# Side-chain changes in a minibinder for an ABM domain-containing protein

The target was an ABM domain-containing protein from Halobacteria.

Target sequence: MADVVLLKQRVEPGKTDQLREWMAELRSRRDEAVETLQHEGLYTEASFVESRADGTFLLTFLEAEDIDRAFEAYESSTHELDREHREVLDEVLADVQPERNIEVLAEVQPERNIELLYQVTNPERP

Starting binder: SNKDIKFLRKLLKQLLKEKDKRKQLNIFLIQVSIIMDIDQSHPDVQEILRELRDWLIDWVDKK

A model of the two together, with the target as the first chain:
Amino acid sequence: MADVVLLKQRVEPGKTDQLREWMAELRSRRDEAVETLQHEGLYTEASFVESRADGTFLLTFLEAEDIDRAFEAYESSTHELDREHREVLDEVLADVQPERNIEVLAEVQPERNIELLYQVTNPERP
Amino acid sequence: SNKDIKFLRKLLKQLLKEKDKRKQLNIFLIQVSIIMDIDQSHPDVQEILRELRDWLIDWVDKK
Repeated sequence: MADVVLLKQRVEPGKTDQLREWMAELRSRRDEAVETLQHEGLYTEASFVESRADGTFLLTFLEAEDIDRAFEAYESSTHELDREHREVLDEVLADVQPERNIEVLAEVQPERNIELLYQVTNPERP
Repeated sequence: SNKDIKFLRKLLKQLLKEKDKRKQLNIFLIQVSIIMDIDQSHPDVQEILRELRDWLIDWVDKK
């Protein structure tokens, strides 16, 4: 049974364009991205950026056979793409805790800016 | 909560019926906001997340 999780991380002010550039790099290096996704045991990954009045957030949708093992494999990975990915995220994401202010979005649809930055699915997933 | 899970299912039905890709993303964003506030390990939430995974894979492939 695969685990699916959704993560939300605040982007440091002023770093959104750097995040977009990195995601474009990931899209251009798709063969490497698939190799690392397979090594990590991920089935699907998608990243979105959400821009709100109170900040910018990276939303990550992950599916893995075992999400804890996927995180461990990513953190210990020696693939160049994974090393570069960790370096970029360490610089562009807020180090701190989360955001307290998760907000209330009504069932009304406020206009928000959301953009898909990156998506990959394991072609050999079950 | 059960109320949140019911609302997520309603939104999922709306998402699957919606044809406009921008409106689909807006519905998905509302679901994300709710999911971040609840226990994602709950079996019913996991079922919803797997249906969202299926939607997302298809949504990306349709251009």

All structures and binding outcomes here were computed, and none was tested in an experiment.

## N to W at position 26, L to D at position 56

In the starting binder, the first reference, N26 grazed target R112 and I114, while L56 rested against target A46, F48 and F61. Predicted affinity was far lower with both changes, and no reliable pose emerged. Burying a charge beside aromatic rings was a plausible cause, though the tryptophan may have contributed.

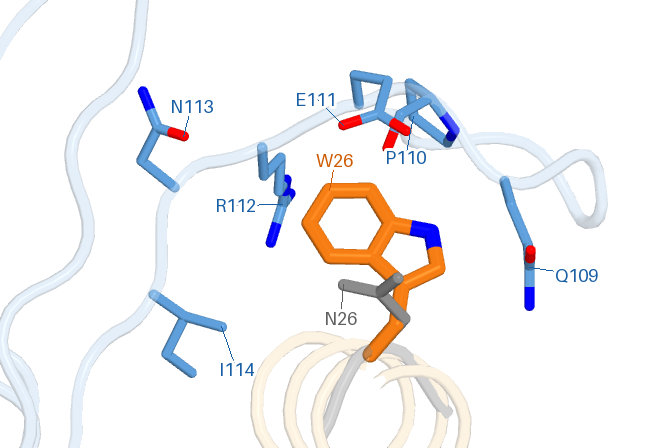
N (gray) to W (orange) at position 26, overlaid on the reference pose, with target residues including R112 and I114 in blue. Only one of the repeated predictions is pictured each time, with dashes for its possible hydrogen bonds; the discussion ignores those that don't recur across predictions.

## F to L at position 28, D to W at position 37

Binder F28 touched target F48 and F61, and binder D37 sat near the target's similarly charged E103. This candidate was predicted to bind far worse and could not be placed with confidence. Either lost aromatic packing or added bulk could have been responsible.

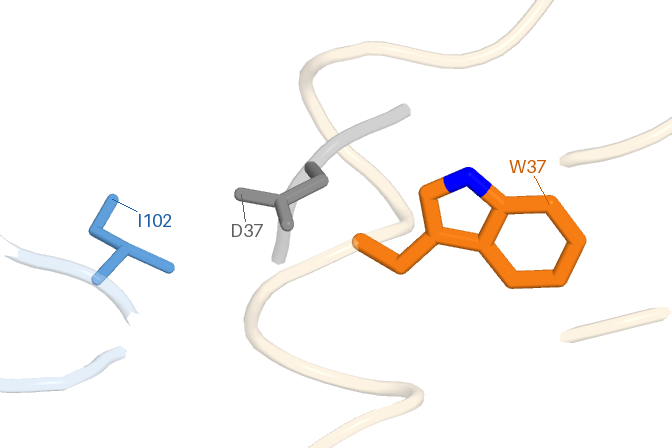
D to W at position 37, overlaid on the reference pose beside target I102.

## D to F at position 37, R to L at position 50

Alongside D37, this candidate replaced R50, which touched target M1 and hydrogen-bonded to the backbone of target A2. Predicted affinity was much lower, with no dependable pose. Leucine's side chain cannot hydrogen-bond, but the two effects could not be separated.

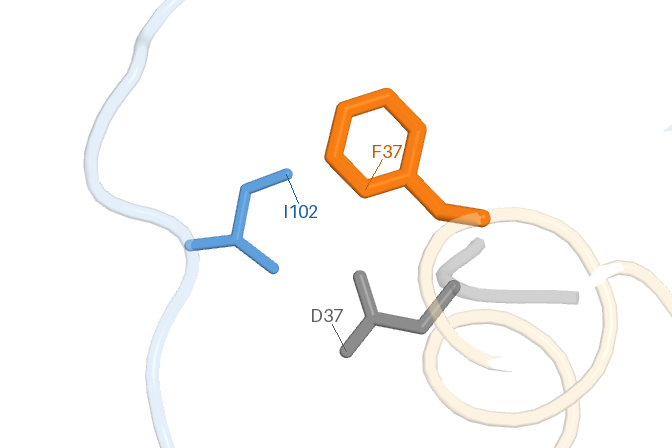
D to F at position 37, overlaid on the reference pose near target I102.

## N to Q at position 26

Binder N26, in light contact with target R112 and I114, was lengthened by one carbon. The candidate was predicted to bind worse. Its placement was uncertain, and the contacts offered no explanation.

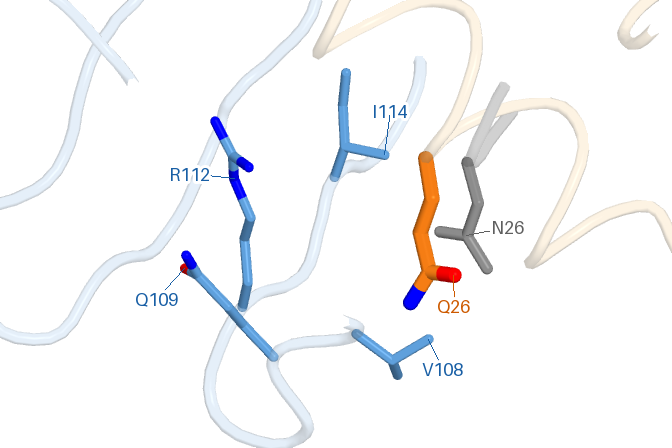
N to Q at position 26, with target V108, Q109, R112 and I114.

## I to N at position 57

On the binder's third helix, I57 only brushed target T44, T121 and R125. Asparagine gave far lower predicted affinity and no trustworthy pose. Because asparagine favors helices less than isoleucine does, the cost may have lain in the binder's own fold.

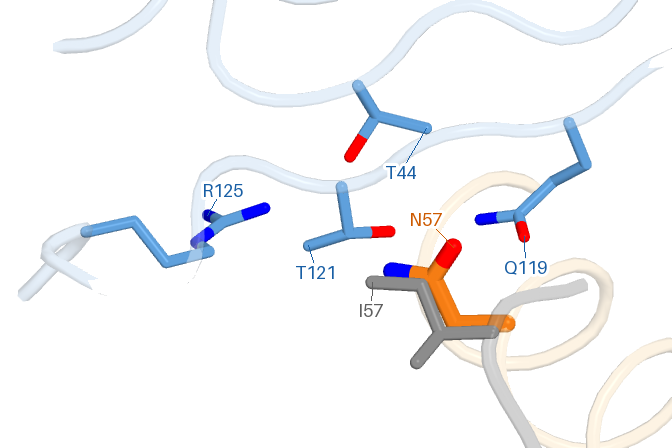
I to N at position 57, with target T44, T121 and R125.

## V to Q at position 60

Binder V60 lay against target L116 and Q119. With glutamine, the binder was predicted to bind much worse and had no clear placement. A longer, polar side chain probably suited this patch less than compact, nonpolar valine.

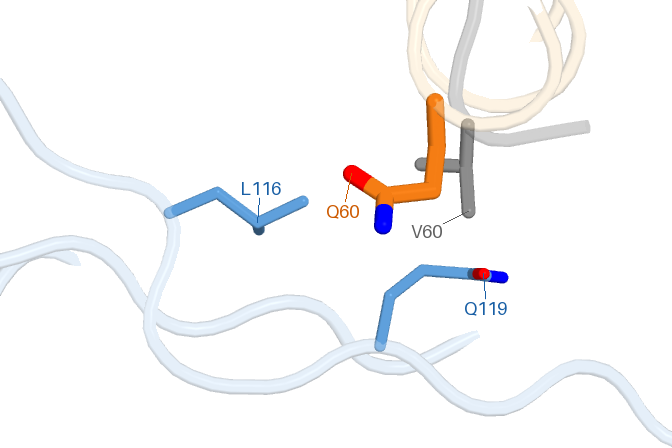
V to Q at position 60, with target L116 and Q119.

## D to A at position 37

This change removed the binder's negative charge near target E103. Predicted affinity came out far lower, and the pose was unresolved. Simply deleting the like charge was apparently not enough.

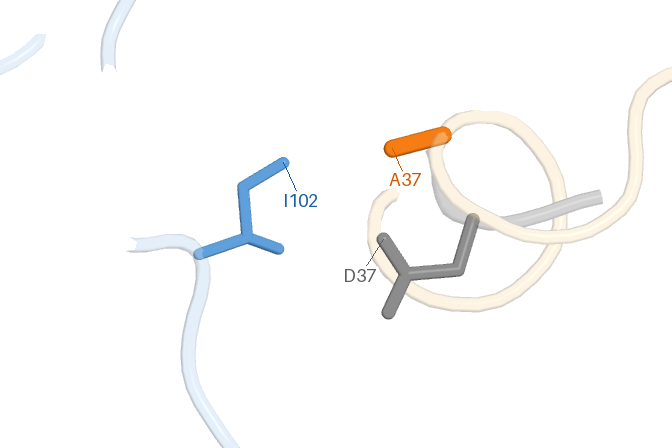
D to A at position 37, overlaid on the reference pose beside target I102.

## D to K at position 37

Here the same aspartate near target E103 gave way to a positive side chain. The candidate was predicted to bind far better and became the reference. K37 made no persistent target contact. Given the alanine result, longer-range attraction to the acidic target seemed likelier than relief of repulsion alone.

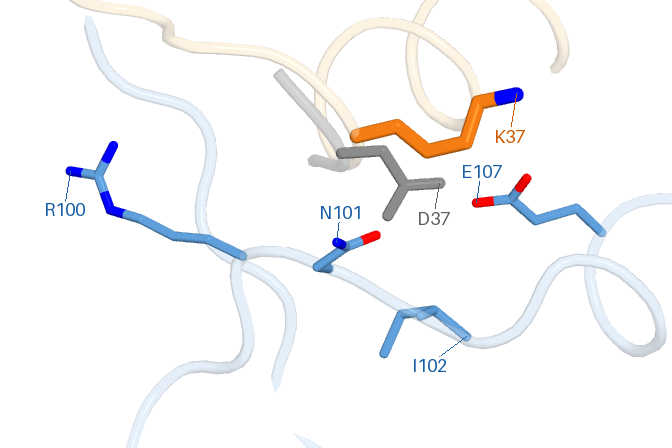
D to K at position 37, with target R100, N101, I102 and E107.

## F to L at position 28, Q to H at position 40

In the new reference, F28 touched target F48, while Q40, in a binder loop, leaned on target L6 and hydrogen-bonded to its backbone. Predicted affinity was far lower, with no reliable pose. Both candidates carrying L28 had fared badly, suggesting that the ring mattered, though neither isolated that change.

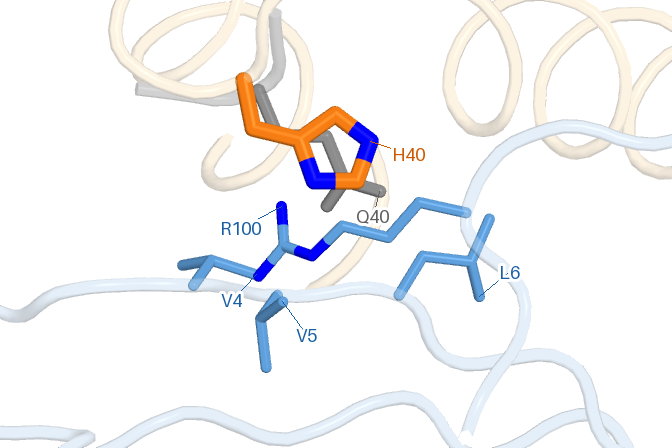
Q to H at position 40, overlaid on the reference pose near target V4, V5 and L6.

## L to M at position 56

Binder L56 sat against target F48 and F61. The methionine version was predicted to bind worse. M56 touched target F48 and I114, while binder L25 and F28 lost target F48 and binder W59 lost target L116. The flexible chain may have unsettled nearby packing.

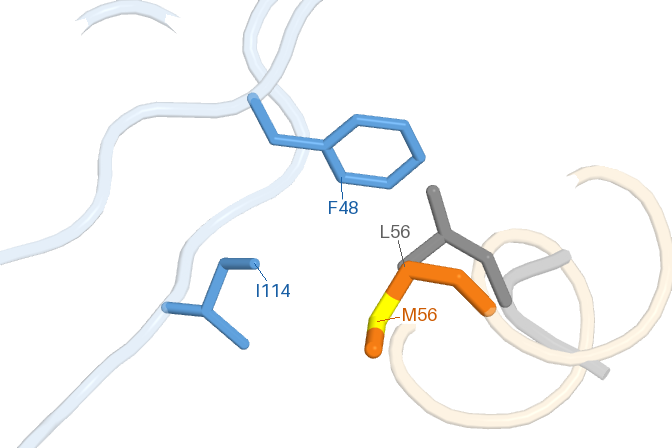
L to M at position 56 near target F48 and I114, with the reference overlaid on the new pose.

## K to L at position 37, L to W at position 52

Binder K37 had no lasting partner, and binder L52 touched target F61. Together the changes left predicted affinity far lower and the pose uncertain. Losing the positive charge, crowding target F61, or both could explain it.

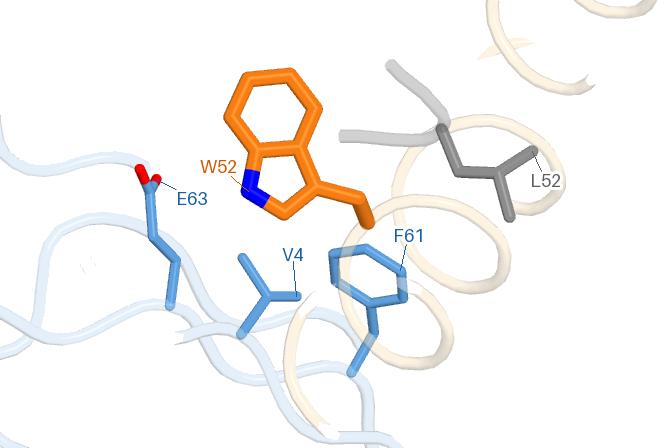
L to W at position 52, overlaid on the reference pose with target V4, F61 and E63.

## L to F at position 25

On the binder's second helix, L25 nestled against target F48 and I114. This candidate was predicted to bind much worse. F25 kept both partners, but the binder shifted: its F28 traded target F48 for F61, and its L29 traded target E50 and I114 for L6. The larger ring probably displaced its neighbors.

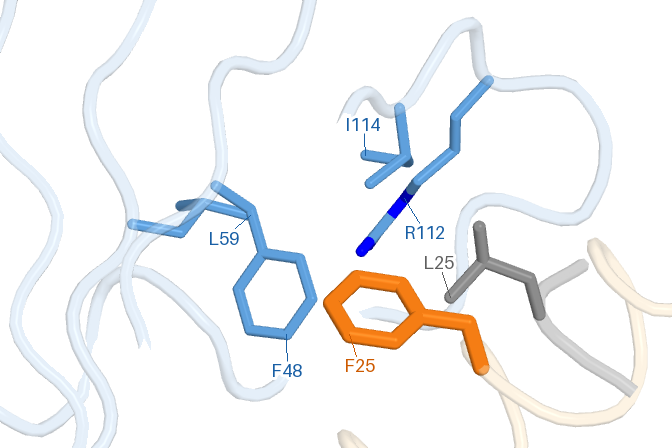
L to F at position 25, with target F48, L59 and I114.

## L to E at position 25, L to K at position 29

Binder L25 contacted target F48 and I114, and binder L29 contacted target E50, R112 and I114. Predicted affinity was about the same, so the reference stayed. In a shifted pose, E25 only skimmed target R112 through I114, while K29 met target E50. New contacts from binder F28 to target L59 and I114 may have offset the losses.

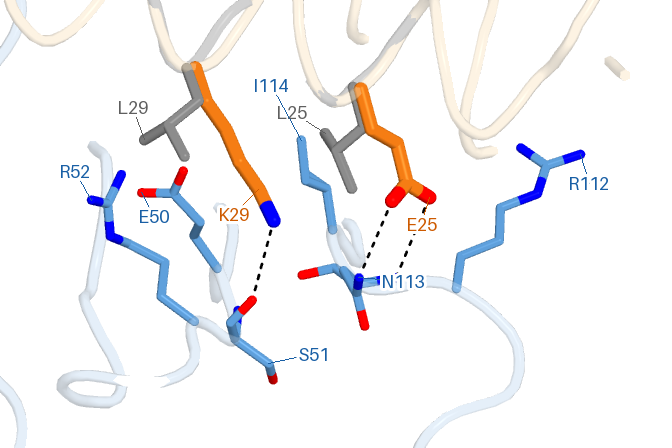
L to E at position 25 and L to K at position 29 near target E50 and I114, with the reference overlaid on the new pose.

## W to F at position 59

Binder W59 rested on target L116. The smaller ring left predicted affinity essentially unchanged and was not carried forward. F59 still reached that leucine, which suggested that either aromatic could cover it.

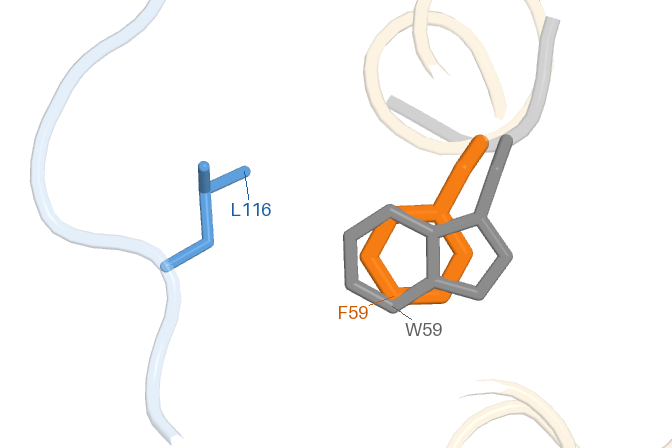
W to F at position 59, with target L116.

## R to N at position 22

R22, on the binder's second helix, had no consistent target contact. With asparagine, predicted affinity was higher, and this candidate became the reference. N22 hydrogen-bonded to the backbone of target R112 and I114. The pose shifted, bringing binder F28 onto target F61 and binder L29 onto target L6, which binder V32 and I35 left. The short amide likely anchored the helix to exposed backbone.

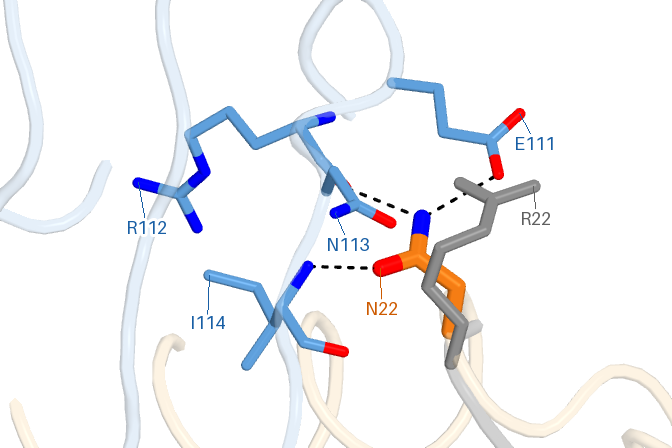
R to N at position 22 near target R112 and I114, with the reference overlaid on the new pose.

## F to K at position 7, M to Q at position 36

F7, on the binder's first helix, had no regular target partner, whereas M36 touched target V4, V5, L6 and N101. The candidate was predicted to bind about equally well and was not kept. K7 remained unengaged, and Q36 touched target L6 and hydrogen-bonded to its backbone, perhaps compensating for reduced packing.

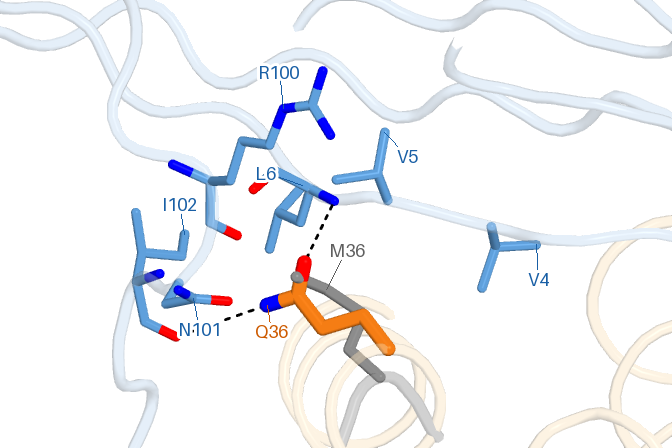
M to Q at position 36, with target V4, V5, L6 and N101.

## N to Q at position 26, L to I at position 49

Binder N26 now hydrogen-bonded to target R112, and binder L49 touched target V4 and E63. This candidate was predicted to bind better and became the reference. Q26 lay against target V108 and I114 and hydrogen-bonded to the backbone of target Q109 and R112, while I49 kept target V4. Glutamine alone had lowered predicted affinity earlier. The pose adopted with N22 may have made its reach useful, but I49 could also have contributed.

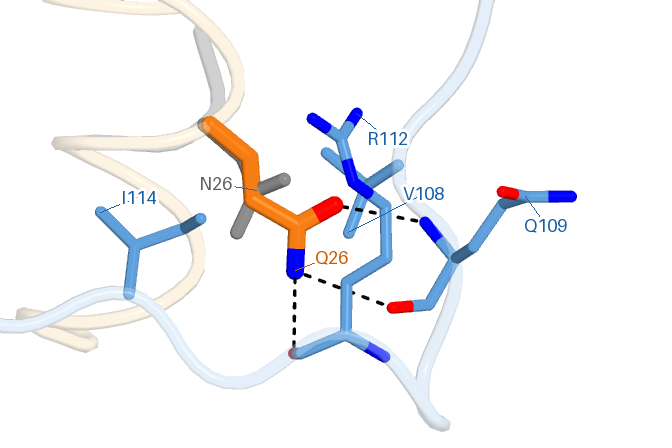
N to Q at position 26, with target V108, Q109, R112 and I114.

## What the predictions favored

That candidate was the best overall, predicted to bind far better than the start. It carried R to N at position 22, N to Q at position 26, D to K at position 37 and L to I at position 49.

Final binder: SNKDIKFLRKLLKQLLKEKDKNKQLQIFLIQVSIIMKIDQSHPDVQEIIRELRDWLIDWVDKK

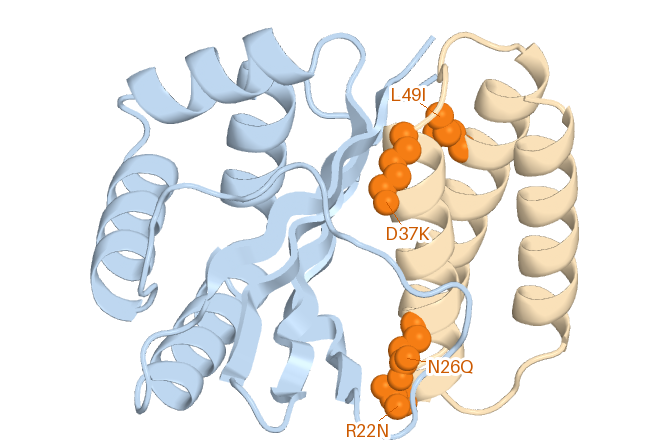
The final complex, with the target pale blue, the binder pale orange and side chains differing from the start as orange spheres.

The predictions favored a hydrophobic binder face against the target's strands. Binder L25, F28, L29, V32 and L56 covered target L6, F48, F61 and I114, while binder W59 and V60 covered target L116. Shape seemed to matter: leucine did better than phenylalanine at position 25 and methionine at 56, although position 59 accepted either ring and the charged pair E25 and K29 was tolerated.

Around that core, the favored design used amides at binder positions 22, 26, 40 and 46 to hydrogen-bond with the target's backbone, with Q26 favored only in the company of N22 and I49. Binder R53 formed a salt bridge with target E63, and lysine was the best residue tried at binder position 37.

The predictions argued against alanine at binder position 37, asparagine at 57 and glutamine at 60. Less certainly, since these came in pairs, they also disfavored large hydrophobic residues at 37, aspartate at 56 and losing the aromatic ring at 28.